User: The target is the curli production assembly/transport component CsgE from a Deltaproteobacteria bacterium.

Target sequence: MKLLGFFLGIFVSLNCLPQELSRLLLDQTKTRLGREFYETFSSLWEFPPGSEFNITVSELTDPRTGTQIYIYVDDTLVYGTLLRPRGEELGEKAEEAIERVLRYLLLKQEEEKALGHTFL

Starting minibinder: MSSRSSRIRFPVFVDGKARRLSLPDSLVGLRQNLMLPFRSAPSPEQARELADEVKKALEERGFDVKSRVELKVRRGRPRYVLRFEVKKRQ

Folding the sequences together gives this model.
């Protein structure tokens, strides 16, 4: 059955979808100040056991506003800040970012439990 | 609400398993550094294979890519960090 073999090949490909690579910390900073923030954040951050998400640290630098840092959990923005030019508060901002990410993950986990319990 | 735009996704092999790497589309077409820290205890070969696959996937999309594998030790544990410099070719 050549048509059956063709459809089986398609189904096998769909059923073998690759699992997304997780626990990646992506550095998309562009300036020295942004990279210094990334290094500070990276030094403090540890993925919880069993994590299946990635974090992206991105930067938007604008002459009017300065260096802005944005942190994404996968595709969701969870933290944003404006860095001071001297960079003396990077540790505090990195800890604030970590707290925001952890709070987001907790809220997301609770929402997923509520949905599962409500309809199962 | 997430407001990130499109992403590019491509398969890579990690630990002999097909995995999917998802990168923001804003990364593509600009010169940027990508650092992809591995979870603990990969082999040097696994780290290099991933770096090569990411480089190849980006080159197929018209970018010049330089890659490095760096070993960092944190709290006595070795961790590999993949570093990429991505430039638009033309």
């Amino acid at each position: 059955m050549k048509l059956l073999g063709f459809f089986l090949g398609i189904f096998v490909s769909l059923n073998c979808l690759p699992q997304e690579l997780s626990r990646l910390l992506l550095d998309q900073t562009k300036t020295r100040l942004g990279r210094e923030f990334y290094e500070t954040f990276s030094s403090l951050w540890e993925f919880p056991p069993g994590s299946e998400f990635n974090i992206t640290v991105s930067e938007l630098t604008d002459p009017r506003t300065g260096t802005q840092i944005y942190i994404y959990v996968d595709d969701t923005l969870v933290y944003g800040t404006l860095l001071r030019p001297r960079g003396e508060e990077l540790g505090e901002k990195a800890e604030e970012a970590i707290e925001r990410v952890l709070r987001y993950l907790l809220l997301k986990q609770e929402e997923e439990k509520a949905l599962g319990h409500t309809f199962l | 609400m997430s407001s990130r735009s499109s992403r590019i996704r491509f398969p890579v092999f990690v630990d002999g398993k097909a995995r999917r790497l998802s990168l923001p589309d804003s990364l593509v077409g600009l010169r940027q550094n990508l650092m992809l820290p591995f979870r603990s205890a990969p082999s040097p070969e696994q780290a290099r294979e991933l770096a090569d696959e990411v480089k190849k996937a980006l080159e197929e999309r018209g970018f010049d890519v330089k890659s490095r594998v760096e070993l960092k030790v944190r709290r006595g544990r070795p961790r590999y960090v993949l570093r990429f410099e991505v430039k638009k070719r033309q």

Expert: Every structure and effect described here is a prediction, and none comes from a binding measurement.

User: What does Leu21Ala+Asn33Asp do to the binder?

Expert: It is predicted to be deleterious. The mutations trim a leucine in the second strand and add a negative charge to the third. Neither the start nor the variant docks convincingly, so contacts cannot explain the drop. The start remains the working design.

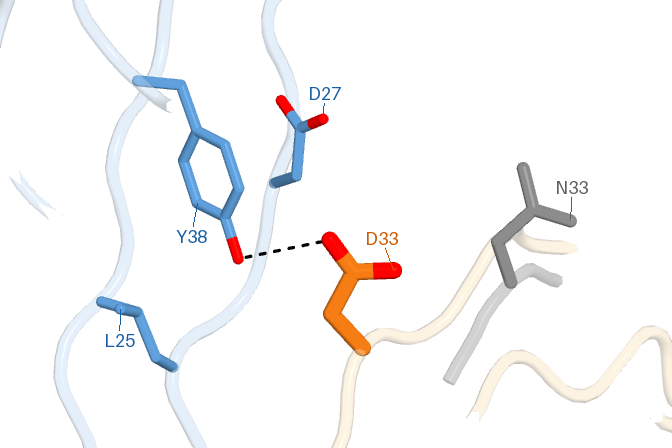
Asn33Asp near target Leu25, Asp27 and Tyr38, with the old side chain gray, the new one orange and the target blue. Each close-up shows one of several predicted models, with close polar atoms joined by dashes; a bond that most other predictions lack is treated as absent in the text.

User: And Arg19Leu+Arg75Asn?

Expert: This variant ranks lower. It removes positive charge from the second strand and from a loop, but there is still no reliable interface to interpret.

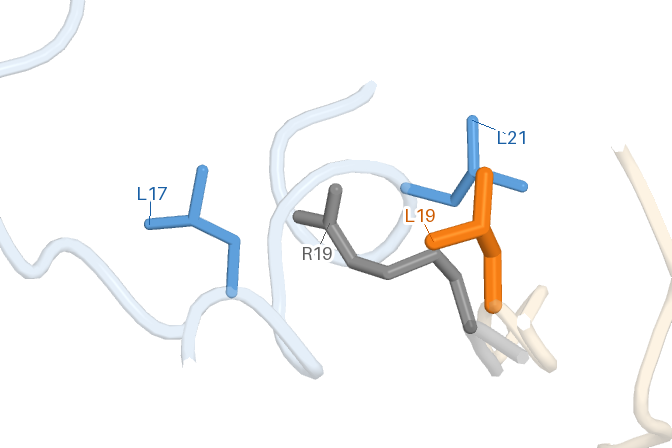
Arg19Leu near target Leu17 and Leu21.

User: How does Ser26Ala+Leu36Phe fare?

Expert: It is a poorer predicted binder. A loop loses a hydroxyl and the third strand gains an aromatic ring, while the binder's placement stays uncertain.

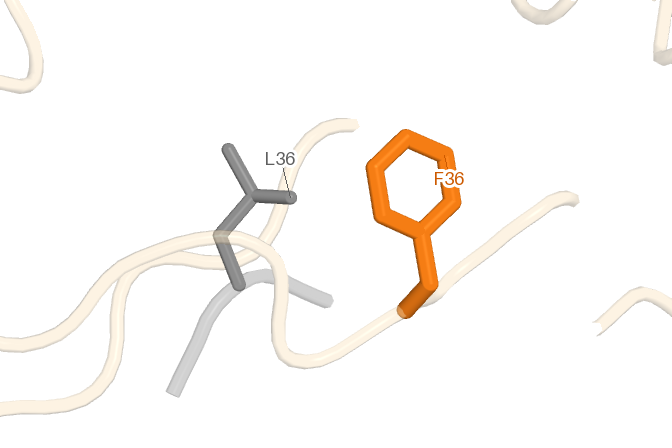
Close-up of Leu36Phe on the binder.

User: What about Ser26Asn+Leu34Gln?

Expert: The pair is predicted to diminish binding. Amides at the same loop position and in the third strand produce no trustworthy complex, leaving the cause unclear.

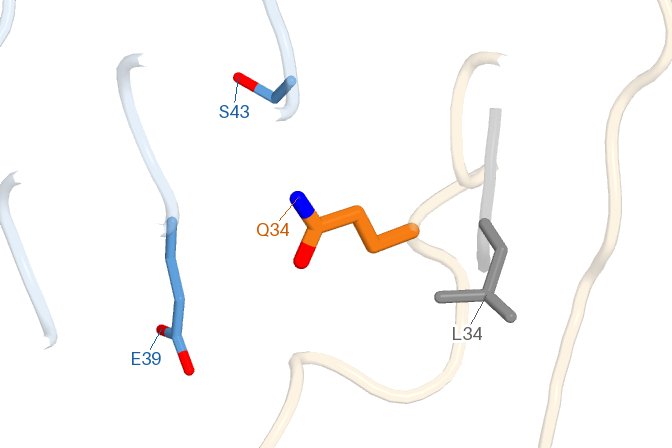
Leu34Gln near target Glu39 and Ser43.

User: What happens with Arg4Met+Pro37Phe?

Expert: This is predicted to be beneficial, and it becomes the working design. A credible binding mode now emerges. Binder Met4, in the N-terminal loop, lies against target Thr56 and Tyr72. Binder Phe37, in the third strand, rests on target Phe47 and forms a main-chain hydrogen bond with target Arg23.

Proline lacks a backbone NH and fits poorly within a sheet, so replacing it may let this strand pair with the target. Methionine also offers a flexible, nonpolar partner for the tyrosine ring. The two mutations arrive together, so their shares of the gain are unknown.

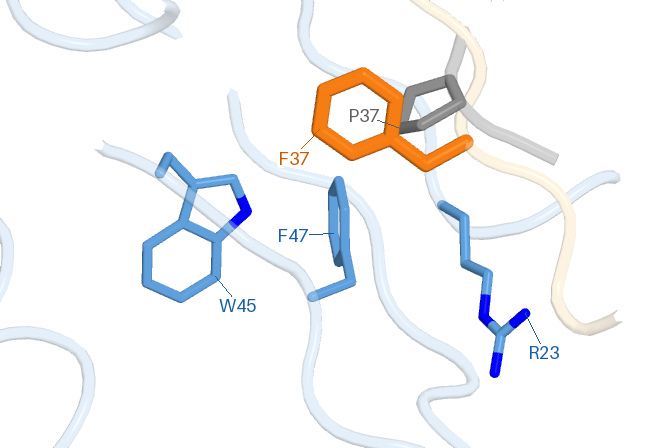
Pro37Phe beside target Arg23, Trp45 and Phe47.

User: How does Arg20Thr+Asn33Leu compare with that?

Expert: It ranks far lower. In the working design, second-strand Arg20 contacts target Pro18 and Glu20 and pairs its backbone with target Gln19 and Leu21. Binder Asn33 hydrogen-bonds to target Asp27, both backbone to backbone and through a side chain. The variant has no dependable pose. Losing a positive charge beside a glutamate could matter, although leucine's effect cannot be separated from it.

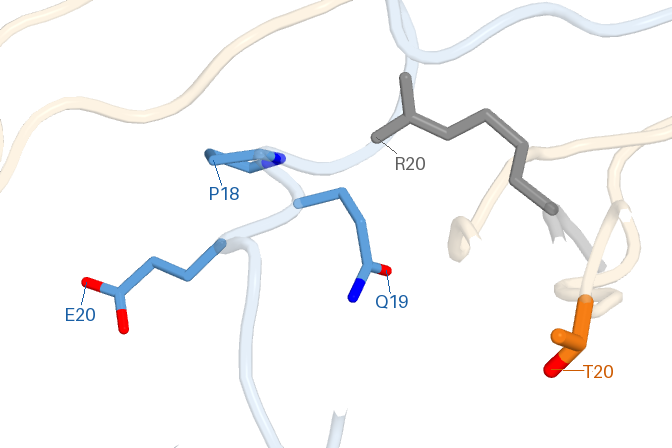
Arg20Thr beside target Pro18, Gln19 and Glu20.

User: What is the effect of Leu23Phe+Arg74Tyr?

Expert: It is predicted to be strongly deleterious. Binder Leu23, in the second strand, only grazes target Leu26, while Arg74, in the fourth, makes a salt bridge with target Glu46. With the aromatics in place, docking becomes uncertain. Tyrosine cannot supply the charge, and phenylalanine may be too bulky.

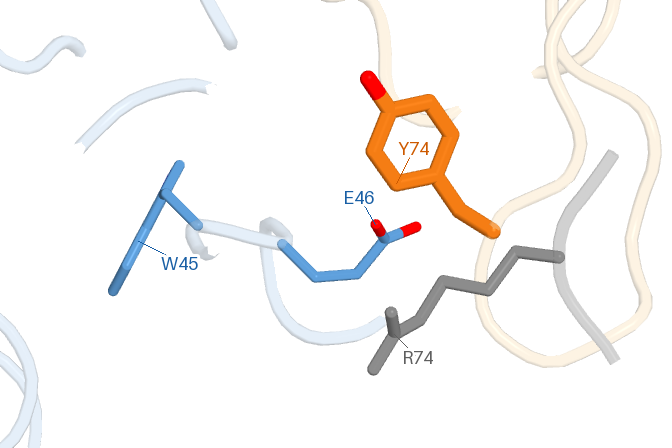
Arg74Tyr beside target Trp45 and Glu46.

User: And Ser2Ile+Leu21His?

Expert: The result is a poorer predicted binder, without a well-defined complex. Binder Ser2, in the N-terminal loop, has no persistent contact to lose, but binder Leu21 nestles against the target's own Leu21. Putting a polar ring into that nonpolar pairing is a plausible cause.

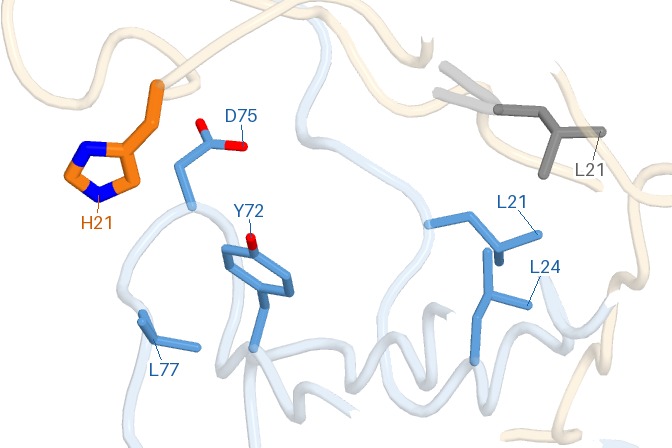
Leu21His near target Leu21, Leu24 and Tyr72.

User: What do the predictions say about Asn33Tyr+Leu34Trp?

Expert: These mutations are predicted to diminish binding. They replace the asparagine bonded to target Asp27 and the leucine resting on target Leu26, and no clear pose survives. Adjacent large rings may keep the binder's third strand from lying close to the target's strand.

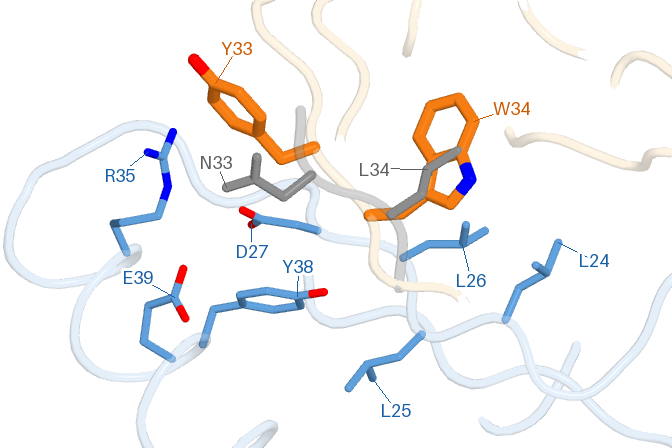
Asn33Tyr+Leu34Trp near target Leu26, Asp27, Arg35 and Tyr38.

User: How about Arg19Lys+Leu34Thr?

Expert: It ranks lower, and its placement is unreliable. Binder Arg19 normally lies along target Gln19 and Leu21, and lysine keeps its charge but lacks the flat guanidinium group. Threonine, shorter and more polar than leucine, would probably cover target Leu26 less well.

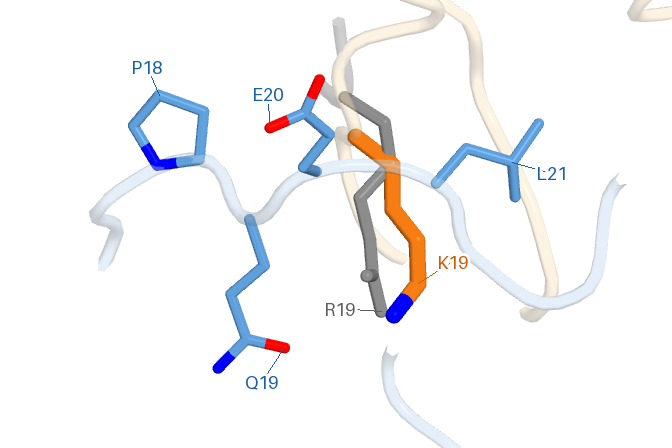
Arg19Lys beside target Pro18, Gln19, Glu20 and Leu21.

User: What does Leu30Tyr+Leu34Trp give?

Expert: A poorer predicted binder. In the working design, loop residue Leu30 leans on target Lys30 and Leu34 on target Leu26, whereas the variant settles nowhere convincingly. Both trials with Trp34 lose ground, which suggests limited room, though neither tests it alone.

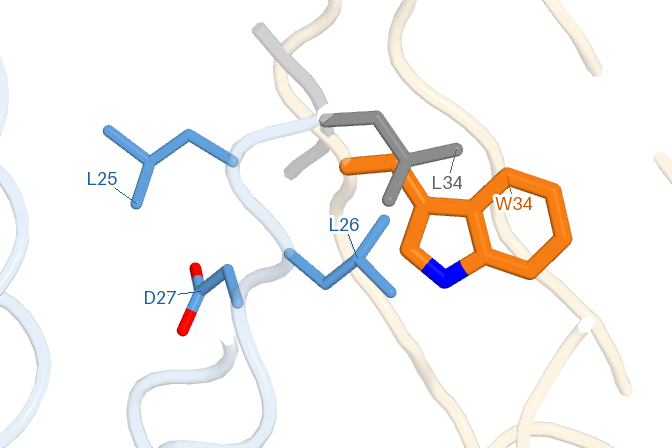
Leu34Trp beside target Leu25, Leu26 and Asp27.

User: And Arg19Lys+Leu34His?

Expert: This combination ranks far lower, with no credible pose to replace the packing of binder Arg19 and Leu34. The drop is larger than when Lys19 accompanies threonine, so histidine seems the less suitable neighbor for target Leu26.

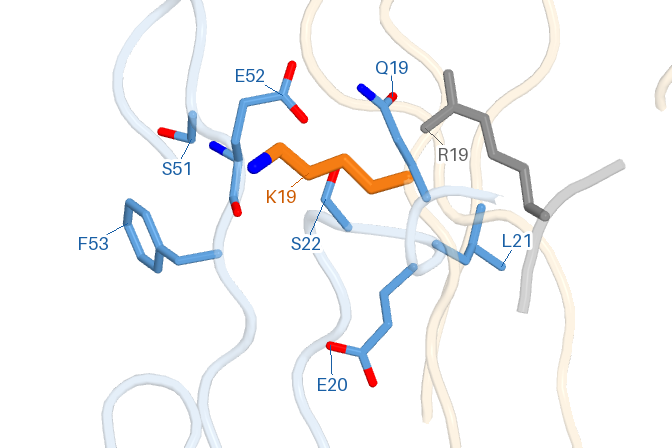
Arg19Lys near target Gln19, Glu20 and Leu21.

User: What comes of Arg7Ala+Leu34Lys?

Expert: It is predicted to diminish binding sharply, and the docking loses its definition. Alanine removes the salt bridge from the binder's first strand to target Asp75, while lysine puts a charge where leucine meets target Leu26. Either could be costly.

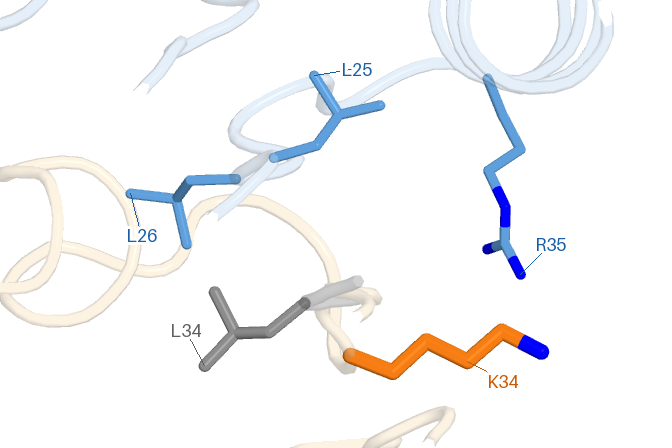
Leu34Lys near target Leu25, Leu26 and Arg35.

User: How does Met4Phe+Phe37Met do?

Expert: The swap is a much poorer predicted binder. Met4's contacts with target Thr56 and Tyr72, and Phe37's with target Arg23 and Phe47, give way to an uncertain pose. Both positions remain nonpolar, and methionine can still form backbone hydrogen bonds, so side-chain shape probably matters at one or both.

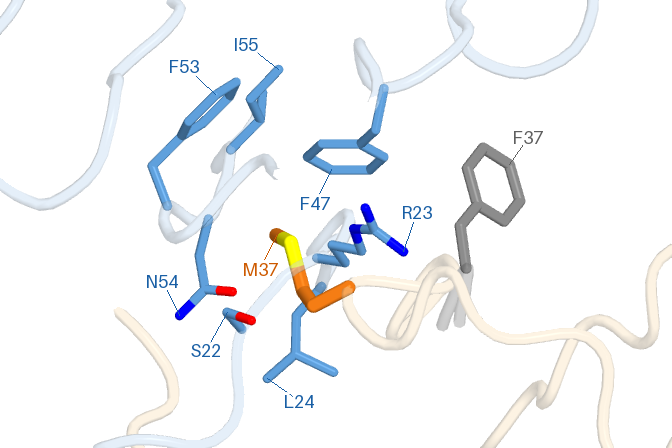
Phe37Met near target Arg23, Leu24 and Phe47.

User: What about Ser2His+Arg74Lys?

Expert: It is predicted to be deleterious. Binder His2 brushes target Tyr72 and Leu77, where serine has no lasting contact. Binder Lys74 still touches target Glu46 but loses the salt bridge. Arginine's longer reach and broader charged group may suit this spot better, and the light histidine contact does not rescue the pair.

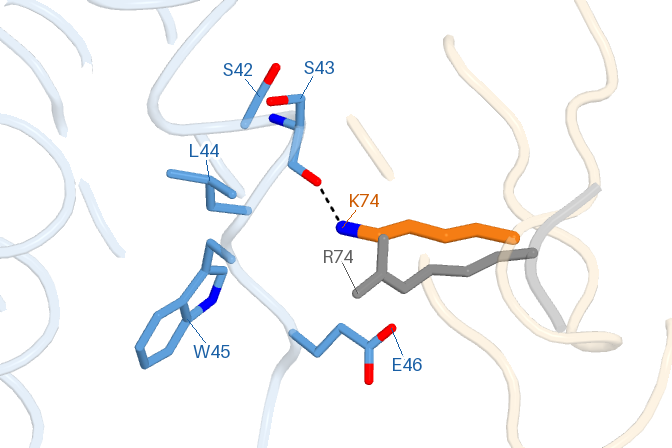
Arg74Lys beside target Leu44, Trp45 and Glu46.

User: And Met4Arg+Met35Tyr?

Expert: It ranks far lower and lacks a believable pose. Restoring arginine gives up the methionine that meets target Thr56 and Tyr72. Binder Met35, in the third strand, pairs its backbone with target Leu25 and fits against that leucine and target Ser42. A rigid tyrosine may not fit between the target's strand and helix, but the reversion could also explain the loss.

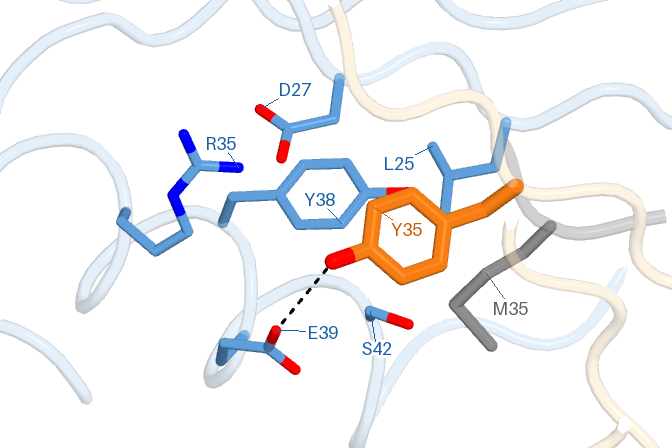
Met35Tyr near target Leu25, Tyr38 and Ser42.

User: What happens with Leu27Phe+Asn33Ile?

Expert: The pair is predicted to boost binding greatly and becomes the working design. In a binder loop, Phe27 reaches target Leu26, whereas Leu27 makes no consistent contact. Binder Ile33 gives up asparagine's side-chain hydrogen bond to target Asp27 but keeps the backbone bond and the packing there. It also meets Arg35 and Tyr38 on the target's helix.

Elsewhere, binder Met35 gains contact with target Tyr38, and binder Arg79 hydrogen-bonds to the backbone of target Ser43. Binder Arg74 leaves target Glu46 for Leu44, so that particular salt bridge appears dispensable.

Isoleucine's branched shape favors strands and may fill the space beside the helix. Leucine and tyrosine at position 33 both appear in lower-ranking variants, so hydrophobicity is no guarantee. Each has a different partner mutation, however, and nothing separates Ile33 from Phe27.

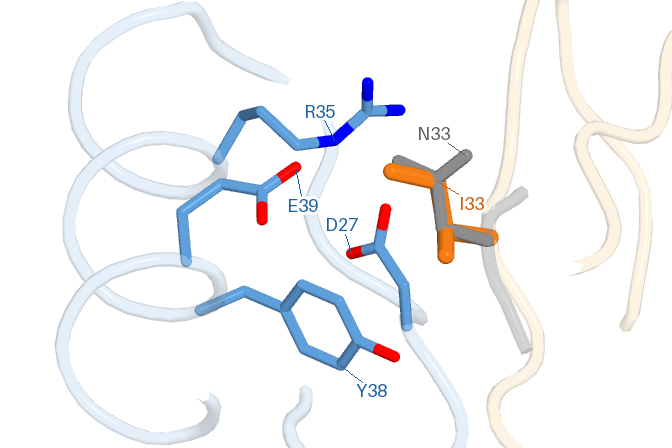
Asn33Ile beside target Asp27, Arg35, Tyr38 and Glu39.

User: How does Met1Pro+Arg39Pro fare?

Expert: It is predicted to be strongly deleterious. Binder Pro1 loses methionine's contact with target Tyr72. In the loop after the third strand, Pro39 still touches target Arg23 but loses arginine's hydrogen bond to target Ser22 and salt bridge with target Glu52.

The neighbors suffer too, perhaps because proline constrains the backbone: binder Phe37 leaves target Trp45, and binder Phe38 loses its backbone hydrogen bond to target Arg23. Farther away, binder Arg20 stops packing against target Glu20. Removing the positive charge near target Arg23 and restoring binder Arg74's salt bridge with target Glu46 do not compensate.

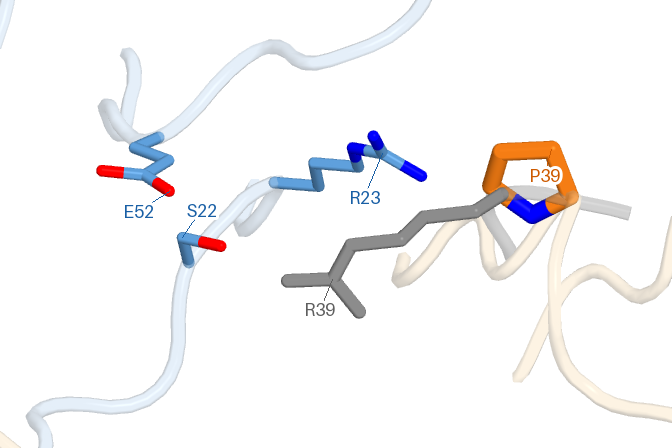
Arg39Pro beside target Ser22, Arg23 and Glu52.

User: Which design is best overall, and what does this target want?

Expert: The best carries Arg4Met+Leu27Phe+Asn33Ile+Pro37Phe. It ranks far above the start and has a confidently predicted interface.

Final sequence: MSSMSSRIRFPVFVDGKARRLSLPDSFVGLRQILMLFFRSAPSPEQARELADEVKKALEERGFDVKSRVELKVRRGRPRYVLRFEVKKRQ

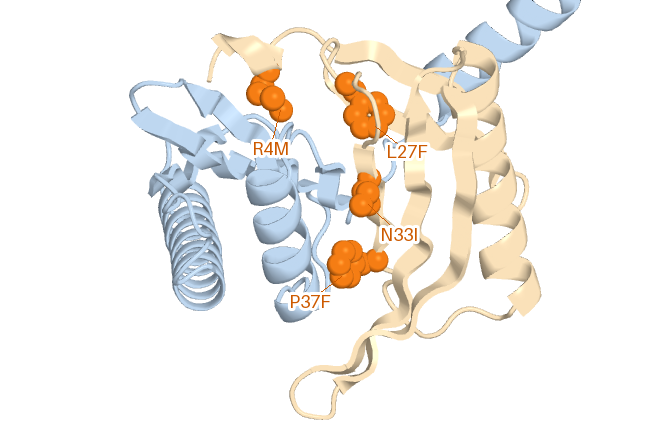
The final complex, with the target pale blue, the binder pale orange and the side chains that differ from the start as orange spheres.

The predictions favor a binder that pairs its backbone with the target's: binder Ile33, Met35 and Phe37 with target Asp27, Leu25 and Arg23, and binder Arg20 with target Gln19 and Leu21.

Around this pairing, they favor nonpolar side chains of the right shape. Binder Ile33 and Met35 meet the helix at target Tyr38, while aromatic Phe37 sits against target Leu25, Trp45 and Phe47. Binder Phe27 and Leu34 cover target Leu26, binder Leu21 meets target Leu21, and the methionines at binder positions 1 and 4 lie on target Tyr72.

They also favor arginines facing the target's acidic residues: binder Arg7 with Asp75, Arg9 and Arg20 with Glu20, Arg39 with Glu52, Arg74 with Glu95, and Arg83 with Glu39.

The predictions argue against proline in or just after the binder's third strand, polar or oversized replacements for its Leu21 and Leu34, tyrosine at positions 33 and 35, and replacing interface arginines, even with lysine. Because every trial changes two residues, these preferences are inferences from combinations.